# Redesigning a nanobody against an immunity protein 43 domain

The target is an immunity protein 43 domain-containing protein from Bacteroidota, and the sequence shown may be one domain of it. The binder is a nanobody, a single antibody domain that reaches its target mainly through three loops, CDR1 to CDR3. Every structure and outcome below is computed by a structure prediction model; no binding has been measured. Residues are numbered sequentially along each chain.

Target sequence: MIFYNLDSADKRGAIEIQTEIPFKTGMHIPSDSNMITNNLFEVSKGKIFYDTIMFSDSFEHFAISKKLKELLEVNNICGWTCFPIIIKNHDVEYFVFQPTFIAGEILNLNKVNNYEENLKFDLNTWNGAGIFSLKNTTLILCTEFVKDLITKNKITNITFEEIKIE

Starting binder sequence: DVQLVESGGGLVQAGGSLGLSCAASGTTSRISTMGWYRQAPGKQREMVATSSRFLPPNYADSAKGRFTISRDNAKNTVYLQMNSLKPEDTAVYYCNYIRLWSDDPNGDYWGQGTQVTVSS

Computed backbone of the complex, before any changes:
Amino acid sequence: MIFYNLDSADKRGAIEIQTEIPFKTGMHIPSDSNMITNNLFEVSKGKIFYDTIMFSDSFEHFAISKKLKELLEVNNICGWTCFPIIIKNHDVEYFVFQPTFIAGEILNLNKVNNYEENLKFDLNTWNGAGIFSLKNTTLILCTEFVKDLITKNKITNITFEEIKIE
Amino acid sequence: DVQLVESGGGLVQAGGSLGLSCAASGTTSRISTMGWYRQAPGKQREMVATSSRFLPPNYADSAKGRFTISRDNAKNTVYLQMNSLKPEDTAVYYCNYIRLWSDDPNGDYWGQGTQVTVSS
Repeated sequence: MIFYNLDSADKRGAIEIQTEIPFKTGMHIPSDSNMITNNLFEVSKGKIFYDTIMFSDSFEHFAISKKLKELLEVNNICGWTCFPIIIKNHDVEYFVFQPTFIAGEILNLNKVNNYEENLKFDLNTWNGAGIFSLKNTTLILCTEFVKDLITKNKITNITFEEIKIE
Repeated sequence: DVQLVESGGGLVQAGGSLGLSCAASGTTSRISTMGWYRQAPGKQREMVATSSRFLPPNYADSAKGRFTISRDNAKNTVYLQMNSLKPEDTAVYYCNYIRLWSDDPNGDYWGQGTQVTVSS
């Protein structure tokens, strides 16, 4: 089984946004999150609105365009959710993206952190969701089907790195 | 190509505090681990602390509770706040940058080192 780390590509000139209530480092935003009670963001740098937008105060999260949101919904991709946001002085539709399914923990964290081994987790903890995370991480993982779907549909500013599972 | 610039070393009295910083420039990746290693004279280089974007920070036992690693991803900069310093913390501290899950043959980079000296 092949999974991919799904992340914003951080392309040159891409905008970043920030909010009055910063995200806490290392936290997933819950699906019913009151952490987005403000929902008001502002551009902190950059000029180009791609299909993903990074947060200046949290590199663990990103926002997605309406195009990407609808692509995932139409194809019934499970394991994620989103919340609409407002970007001050811009009439655009973007959504904070987060996984909702959390599989097991990394079994060899110390070896992965030291680059001695590939990442290991118990595949039996995965329920088949196209998008998911691992316990005690902010990784966003996806299946090859989701990677190919996003790539085929020319979604901008997104990267996939193959995660070899042992 | 990644270039690392370390700063913040120096001389400090035992019980004192010191902050180190390391800025990465060049072809950096957001999928990376940055960290601090140290080497005292006559000893092997040892990990002190590491910070990756997606994974929990990792600390050597000797650093837990006294040292705090943090990262400013916008500046590609990692910081090491060292409190309650002891003479045995005296070493050259090296910044390290590694691209996580990359096939780049030059994905492991080291700074020149900064001297930390803790006097009694």

The modelled site combines strand residues of the target, among them Asp7, Met54, Glu161 and Ile163, with loop residues such as Phe59, Leu109, Val112, Tyr115, Leu119 and Thr137 to Leu139. It therefore offers greasy patches beside acidic groups. In the starting design, CDR1 places Arg30 against Met54 and Phe59, Ile31 against Glu161, and Thr33 at Tyr115. In CDR2, Arg53 forms a salt bridge with Asp7, while Phe54, Leu55 and Pro56 cover Leu109 and the 137 to 139 loop. In CDR3, Ile98 and Leu100 lie on Tyr115, and Trp101 spans Val112, Leu119, Glu161 and Ile163. Each candidate below modifies the best design so far, called the baseline.

1. The first candidate carries two CDR2 mutations, Phe54 to Leu and Leu55 to Ile. In the baseline, Phe54 rests on the target's Thr138 and Leu139 and shares a backbone-to-backbone hydrogen bond with Thr138; Leu55 contacts Leu109, Thr137 and Leu139. After both mutations, the binder is predicted to show a loss in affinity relative to the baseline, which stays unchanged. The model gives no reliable new contacts. One plausible factor is the loss of the aromatic ring at position 54, although the two mutations are not separated.

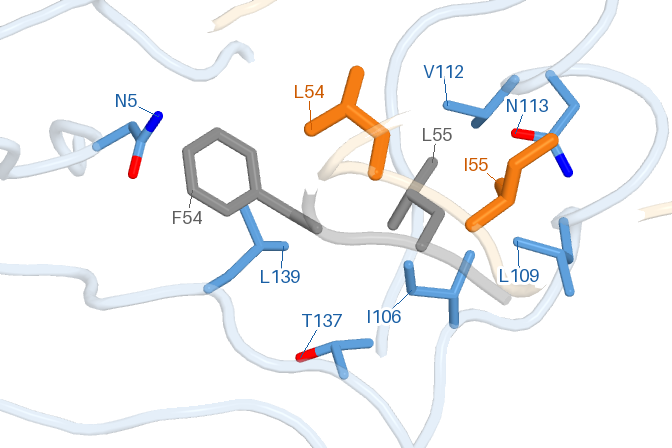
Phe54 to Leu and Leu55 to Ile on the binder, laid onto the earlier design's pose, with target residues Leu109, Thr137 and Leu139 among those drawn; the old side chains are gray, the new ones orange and the target's residues blue. Dashes in these pictures mark polar contacts in a single prediction; some don't hold up in repeat predictions, and the text doesn't count them.

2. This candidate combines Ile31 to Leu in CDR1, Pro56 to Asn in CDR2 and Ser102 to Gly in CDR3. Ile31 lies against the target's Glu161, Pro56 against Leu109, and Ser102 only grazes Glu161. With the three mutations on the binder, predicted binding is down versus the baseline, which is retained. No dependable placement emerges for the new residues. Polar asparagine is probably a poorer partner than proline for greasy Leu109, but the other two mutations may also contribute.

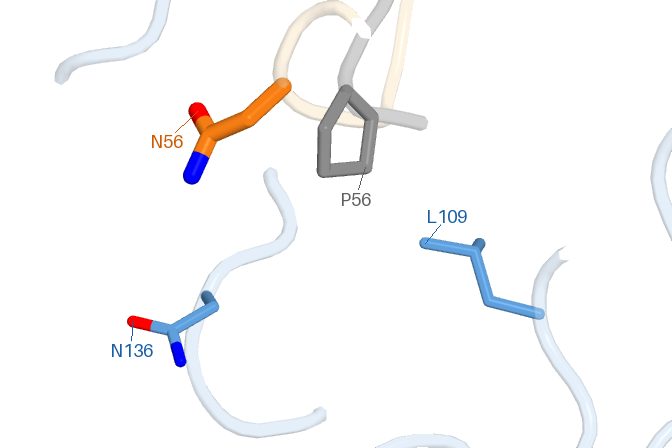
Pro56 to Asn on the binder, with target residues Leu109 and Asn136 drawn.

3. Here the mutations are Arg30 to Lys in CDR1 and Arg99 to Asp in CDR3. Arg30 covers the target's Met54 and Phe59, whereas Arg99 makes only slight contact with Tyr115. The entry for this pair lists its predicted effect on binding as unfavorable, and the baseline stands. The new contacts cannot be read with confidence. Aspartate reverses the charge at position 99, which probably suits a site containing Glu161 poorly; the share due to lysine remains unknown.

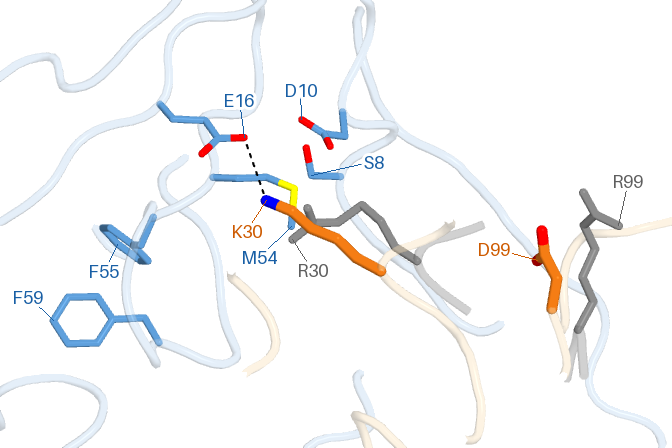
Arg30 to Lys and Arg99 to Asp on the binder, with target residues including Asp10, Met54 and Phe59 drawn.

4. Two acidic residues enter CDR2 through Leu55 to Asp and Asn58 to Glu. Leu55 sits on the target's Leu109, Thr137 and Leu139, and Asn58 touches Asn113 only lightly. Leu55 to Asp with Asn58 to Glu: by prediction, a worse binder, so neither mutation is kept. The new side chains have no trustworthy modelled position. A charged aspartate probably pays a penalty where leucine met a largely greasy surface, though the glutamate may add to the loss.

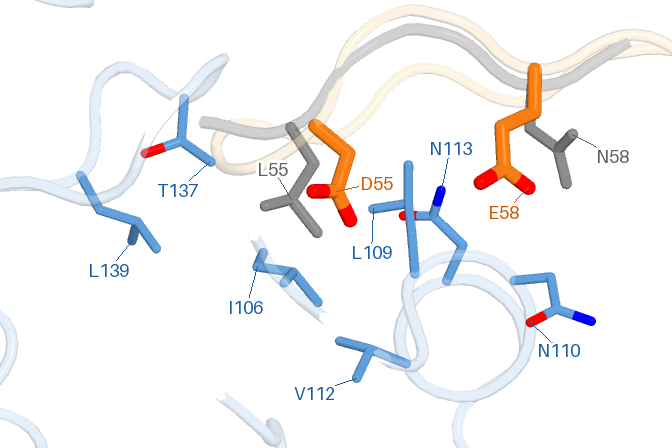
Leu55 to Asp and Asn58 to Glu on the binder, laid onto the earlier design's pose, with target residues including Leu109, Asn113 and Leu139 drawn.

5. This candidate pairs Ile31 to Leu in CDR1 with Phe54 to Tyr in CDR2. Ile31 contacts the target's Glu161; Phe54 covers Thr138 and Leu139 and holds its backbone hydrogen bond with Thr138. The pair is flagged as probably tighter than the baseline, and both mutations are carried forward. Tyr54 keeps the Thr138 backbone bond and the contact with Leu139, and gains packing and a hydrogen bond with Asp7. Leu31 has no steady target contact, and Arg30 loses Phe59. The added polar contact of tyrosine plausibly helps, but the pair was tested together.

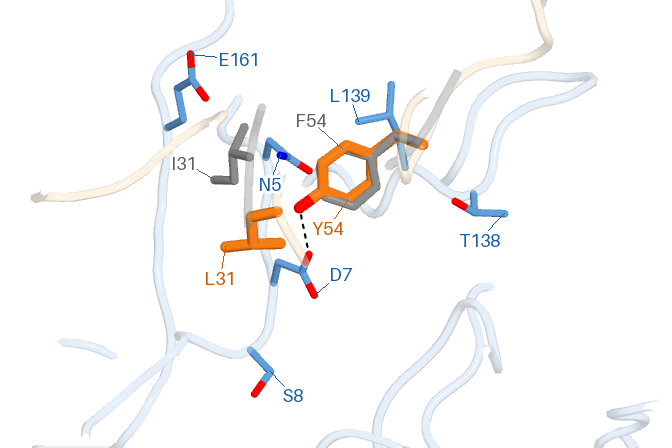
Ile31 to Leu and Phe54 to Tyr on the binder, with target residues including Asp7, Thr138, Leu139 and Glu161 drawn.

6. Three mutations follow: Leu31 back to Ile, Leu55 to Lys and Pro56 to Ala. In the new baseline Leu31 has no steady target contact, while Leu55 and Pro56 both rest on the target's Leu109. After these mutations, the binder is predicted to show a large loss in affinity relative to the baseline, which is left as it was. No new contact is modelled reliably. Lysine places a charge where leucine met Leu109, a likely contributor, but the triple change does not isolate it.

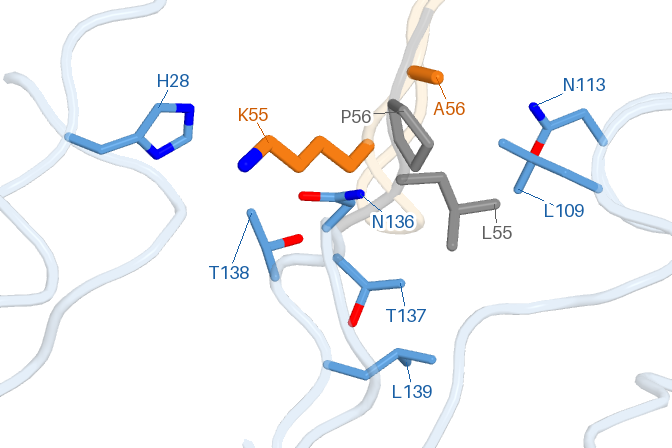
Leu55 to Lys and Pro56 to Ala on the binder, with target residues including Leu109, Thr137 and Leu139 drawn.

7. The mutations are Asn58 to Ser in CDR2 and Trp101 to Phe in CDR3. Asn58 packs against the target's Asn113, and Trp101 against Glu161. With both on the binder, predicted binding is flat versus the baseline, which is not replaced. Ser58 now hydrogen bonds to Asn110 and Asn113, and Phe101 moves its contact to Ile163. Elsewhere, the binder's Met47 reaches Asn114 and its Leu55 regains Thr137. Phenylalanine remains aromatic and greasy, which may be why the exchange costs little overall, although one mutation could be masking the other.

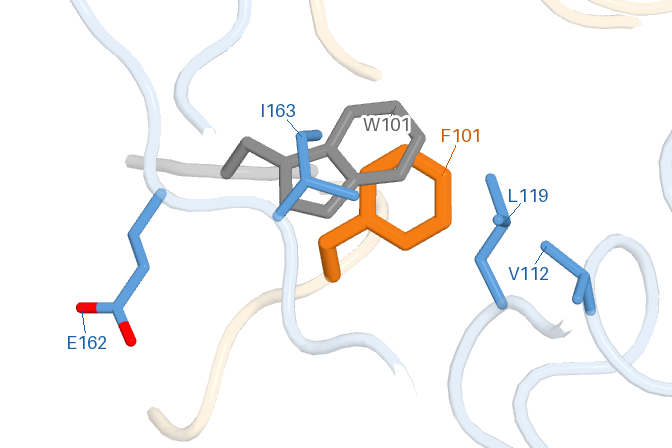
Trp101 to Phe on the binder, with the old binder laid onto the new pose and target residues Val112, Leu119, Glu162 and Ile163 drawn.

8. This candidate contains Thr28 to His in CDR1, with Arg53 to Tyr and Leu55 to Thr in CDR2. Thr28 has no steady target contact. Arg53 forms a salt bridge with the target's Asp7, and its backbone hydrogen bonds to Thr138; Leu55 rests on Leu109. The entry for the trio lists its predicted effect on binding as strongly unfavorable, and the baseline remains. The model does not settle the new side chains. Tyrosine cannot replace arginine's positive charge opposite Asp7, which is a probable part of the loss.

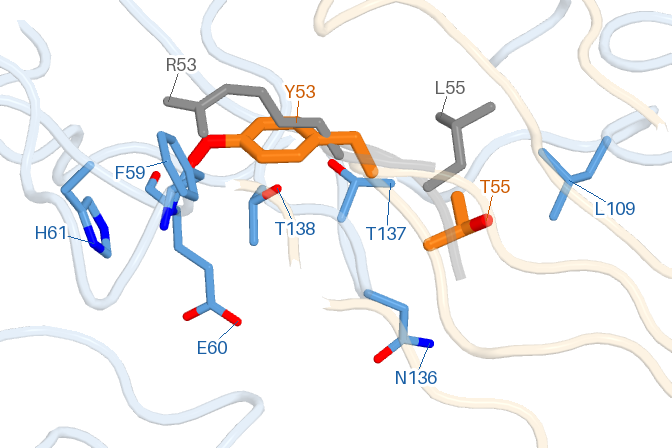
Arg53 to Tyr and Leu55 to Thr on the binder, with target residues including Phe59, Leu109 and Thr138 drawn.

9. Histidine replaces two CDR2 residues, through Tyr54 to His and Pro56 to His. Tyr54 packs on the target's Asp7 and Leu139, hydrogen bonds to Asp7 and keeps its backbone bond with Thr138; Pro56 covers Leu109. Tyr54 to His with Pro56 to His: by prediction, a much worse binder, and the baseline is kept. The new contacts are too uncertain to describe. Histidine is smaller than tyrosine and lacks its hydroxyl, so it may fill the place at position 54 less well.

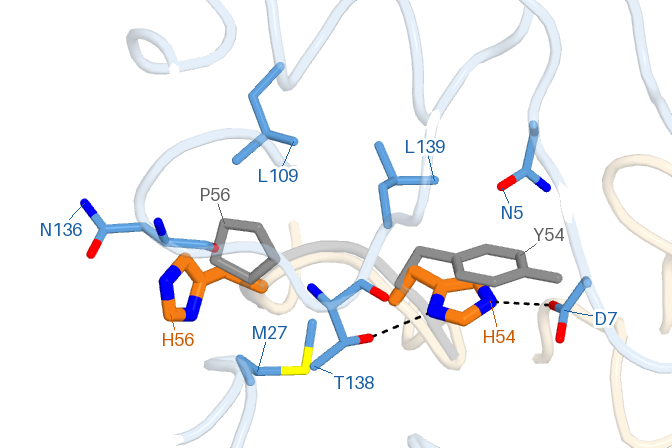
Tyr54 to His and Pro56 to His on the binder, with target residues including Asp7, Leu109, Thr138 and Leu139 drawn.

10. The two CDR2 mutations are Ser52 to Asp and Leu55 to Ile. Ser52 makes only slight contact with the target's Asn113, and Leu55 packs on Leu109. The pair is flagged as probably looser than the baseline, which does not change. Neither new residue has a dependable modelled position. Isoleucine is as greasy as leucine but differs in shape, so greasiness alone may not satisfy position 55; the new negative charge at position 52 is an equally open explanation.

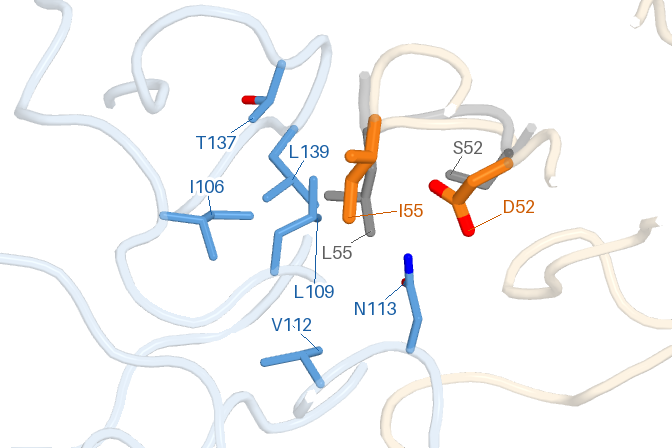
Ser52 to Asp and Leu55 to Ile on the binder, with target residues including Leu109, Asn113 and Leu139 drawn.

11. This candidate joins Arg30 to Leu in CDR1 with Asn58 to Tyr in CDR2. Arg30 lies on the target's Met54, and Asn58 on Asn113. After the two mutations, the binder is predicted to show a loss in affinity relative to the baseline, which is retained. The model offers no firm contacts for either replacement. Leucine can still meet a greasy methionine but gives up arginine's positive charge near an acidic site, a possible reason for the loss. The bulkier tyrosine cannot be excluded as the cause.

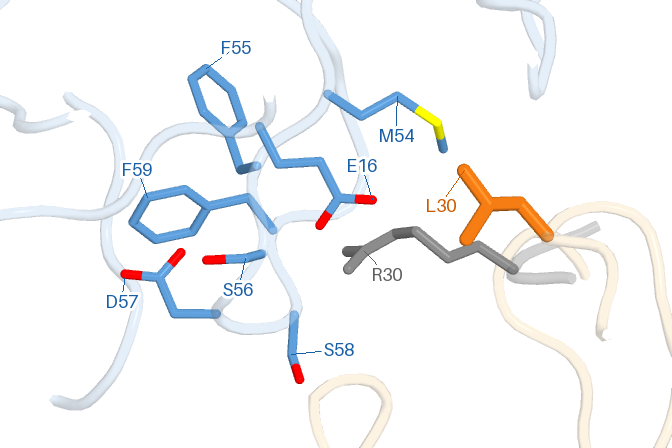
Arg30 to Leu on the binder, laid onto the earlier design's pose, with target residues including Met54, Asp57 and Phe59 drawn.

12. The mutations are Leu55 to Pro in CDR2 and Ile98 to Val in CDR3. Leu55 contacts the target's Leu109, and Ile98 contacts Tyr115. With both on the binder, predicted binding is far down versus the baseline, which stays in place. The new arrangement is not modelled with confidence. Proline is more rigid and reaches less far than leucine, so it probably covers Leu109 less well. Valine is a milder change, but its share is not isolated.

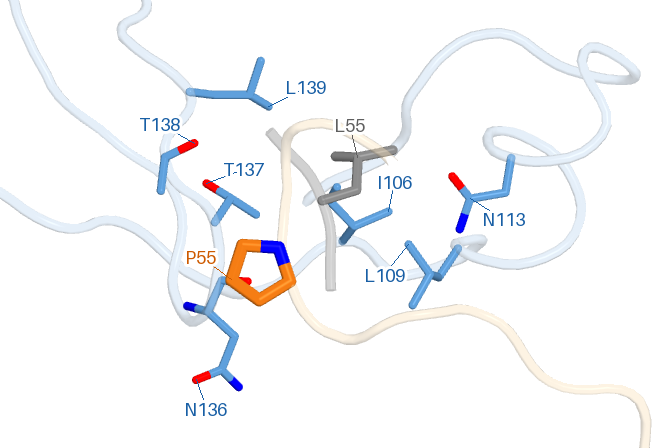
Leu55 to Pro on the binder, laid onto the earlier design's pose, with target residues including Leu109, Thr137 and Leu139 drawn.

13. Three mutations are combined: Leu31 to Gln, Tyr54 back to Phe and Pro56 to Phe. Leu31 has no steady target contact. Tyr54 packs on the target's Asp7 and Leu139, with a hydrogen bond to Asp7 and a backbone bond to Thr138, while Pro56 covers Leu109. The entry for the trio lists its predicted effect on binding as strongly unfavorable, and none is adopted. No reliable contacts replace the old ones. Phenylalanine lacks the hydroxyl that tyrosine offers near Asp7, which may account for part of the loss.

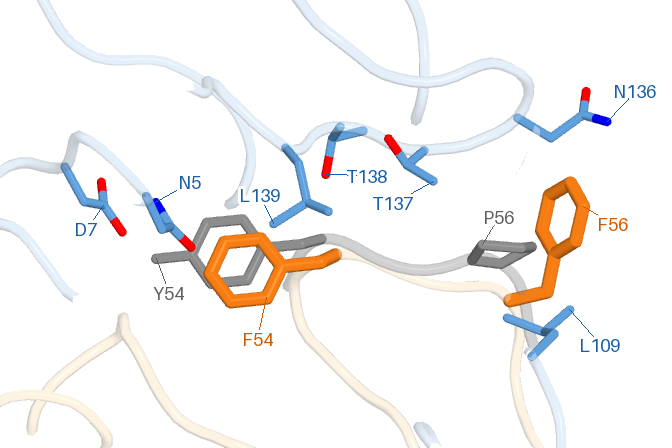
Tyr54 to Phe and Pro56 to Phe on the binder, with target residues including Asp7, Leu109 and Leu139 drawn.

14. This candidate has Leu55 to Phe and Pro56 to Ala in CDR2, and Asp108 to Asn in CDR3. Leu55 and Pro56 both rest on the target's Leu109; Asp108 has no steady target contact. Leu55 to Phe with Pro56 to Ala and Asp108 to Asn: by prediction, a better binder, and all three become part of the baseline. Phe55 spreads over Ile106, Leu109 and Thr137. Ala56 merely grazes the target's His28, and Asn108 remains without steady contact. Trp101 gains Leu119 and both packing and a hydrogen bond with Asn5. The broader greasy face of phenylalanine is a likely contributor, not a proven sole cause.

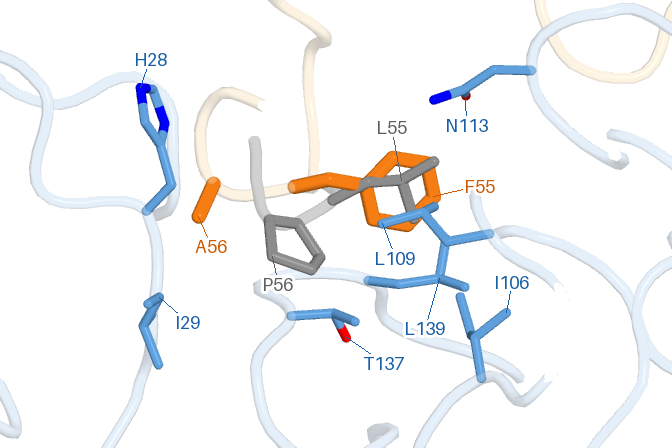
Leu55 to Phe and Pro56 to Ala on the binder, with target residues including His28, Ile106, Leu109 and Thr137 drawn.

15. The mutations are Thr33 to Ile in CDR1 and Arg99 to Lys in CDR3. Thr33 makes slight contact with the target's Asn113, and the backbone of Arg99 hydrogen bonds to Tyr115. The pair is flagged as probably looser than the baseline, which is unchanged. The modelled pose shifts. Ser29 gains a hydrogen bond to Glu161, Arg30 one to the backbone of Ser8, and Leu31 packs on Asn5. Trp101 loses Asn5, Asn58 loses its bond to Asn110, and Lys99 barely meets Tyr115. These mixed changes do not clearly explain the result.

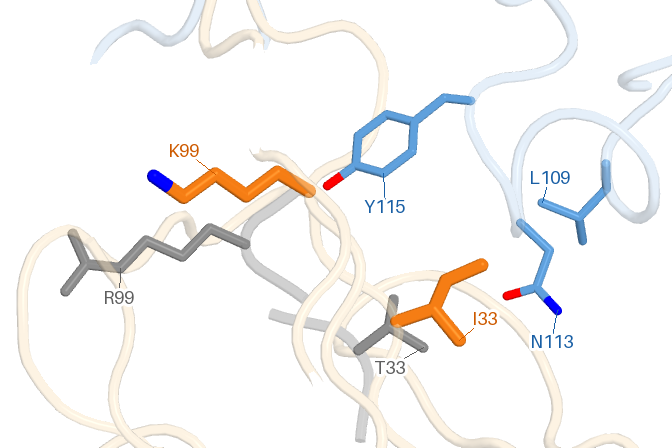
Thr33 to Ile and Arg99 to Lys on the binder, with target residues Leu109, Asn113 and Tyr115 drawn.

16. Here Thr33 to Ile returns, now with Thr28 to Ile, both in CDR1. Thr28 has no steady target contact, and Thr33 only brushes the target's Asn113. After these mutations, the binder is predicted to show a large gain in affinity over the baseline, and both are carried forward. Ile28 still lacks steady contact, and Ile33 just reaches Leu109. The pose shifts, with the same gains by Ser29, Arg30 and Leu31 as in candidate 15. Arg30 loses Met54, Ile98 loses Tyr115, and Trp101 loses its hydrogen bond to Asn5. Since candidate 15 shares those gains, the contacts do not explain the size of this improvement.

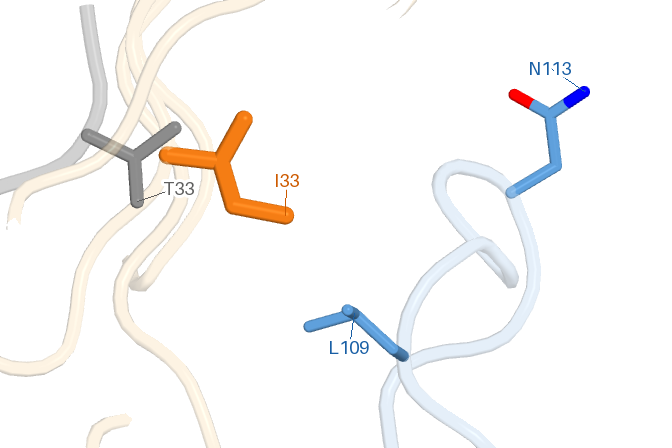
Thr33 to Ile on the binder, with target residues Leu109 and Asn113 drawn.

17. This candidate has Tyr54 to His in CDR2 and Ser102 to Val in CDR3. Tyr54 now packs on the target's Asn5, Asp7, Thr138 and Leu139, with hydrogen bonds to Asn5 and Asp7 and a backbone bond to Thr138. The backbone of Ser102 bonds to Tyr115 and to the backbone of Glu117. With both mutations on the binder, predicted binding is far down versus the baseline, which is kept. His54 retains Thr138 and Leu139 but loses Asn5 and Asp7. Val102 packs on Tyr115, Glu117 and Asn118, yet its backbone bonds only to Asn118. The lost polar contacts probably matter, though two positions changed together.

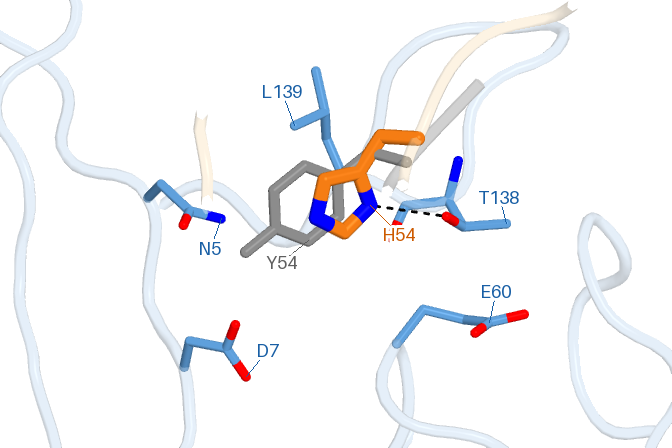
Tyr54 to His on the binder, with target residues including Asn5, Asp7, Thr138 and Leu139 drawn.

The overall best is candidate 16, predicted to bind far better than the starting design. It carries Thr28 to Ile, Ile31 to Leu, Thr33 to Ile, Phe54 to Tyr, Leu55 to Phe, Pro56 to Ala and Asp108 to Asn.

Final binder sequence: DVQLVESGGGLVQAGGSLGLSCAASGTISRLSIMGWYRQAPGKQREMVATSSRYFAPNYADSAKGRFTISRDNAKNTVYLQMNSLKPEDTAVYYCNYIRLWSDDPNGNYWGQGTQVTVSS

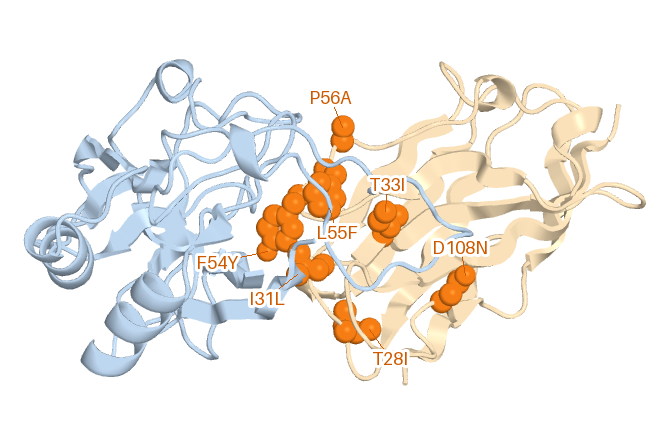
The whole final complex, with the target in pale blue, the binder in pale orange and the side chains that differ from the start shown as orange spheres.

**What this target wants from a binder**

The predictions favor a CDR2 that joins greasy and polar contacts. At position 54 they favor tyrosine, which reaches Asn5 and Asp7 while covering Thr138 and Leu139; histidine loses ground in both of its trials, and leucine and a return to phenylalanine also fare worse, always alongside other mutations. Position 55 favors a broad greasy side chain over Ile106, Leu109, Thr137 and Leu139. Phenylalanine appears in a gain, whereas isoleucine, aspartate, lysine, threonine and proline all appear in losses. Alanine at position 56 is acceptable beside Phe55, but its own effect is unknown.

Positive charge suits the acidic part of the site. In the final model Arg30 and Arg53 both form salt bridges with Asp7, and Arg99 forms one with Glu161. The replacements tried at these positions, including lysine at 30 and 99, all accompany losses, so keeping arginine is the safer choice. Added acids at positions 52, 55, 58 and 99 likewise appear only in weaker candidates.

In CDR3, a large aromatic residue at position 101 covers Ile106, Leu109, Leu119 and Ile163; phenylalanine is tolerated in one paired test. Ser102 is best left alone, since its glycine and valine variants both fall in losing combinations. In CDR1, leucine at position 31 packs on Asn5, Glu161 and Ile163 in the final model. Isoleucine at 28 and 33 together accompanies the largest gain, but isoleucine at 33 also occurs in a loss, and the contacts leave the benefit unexplained.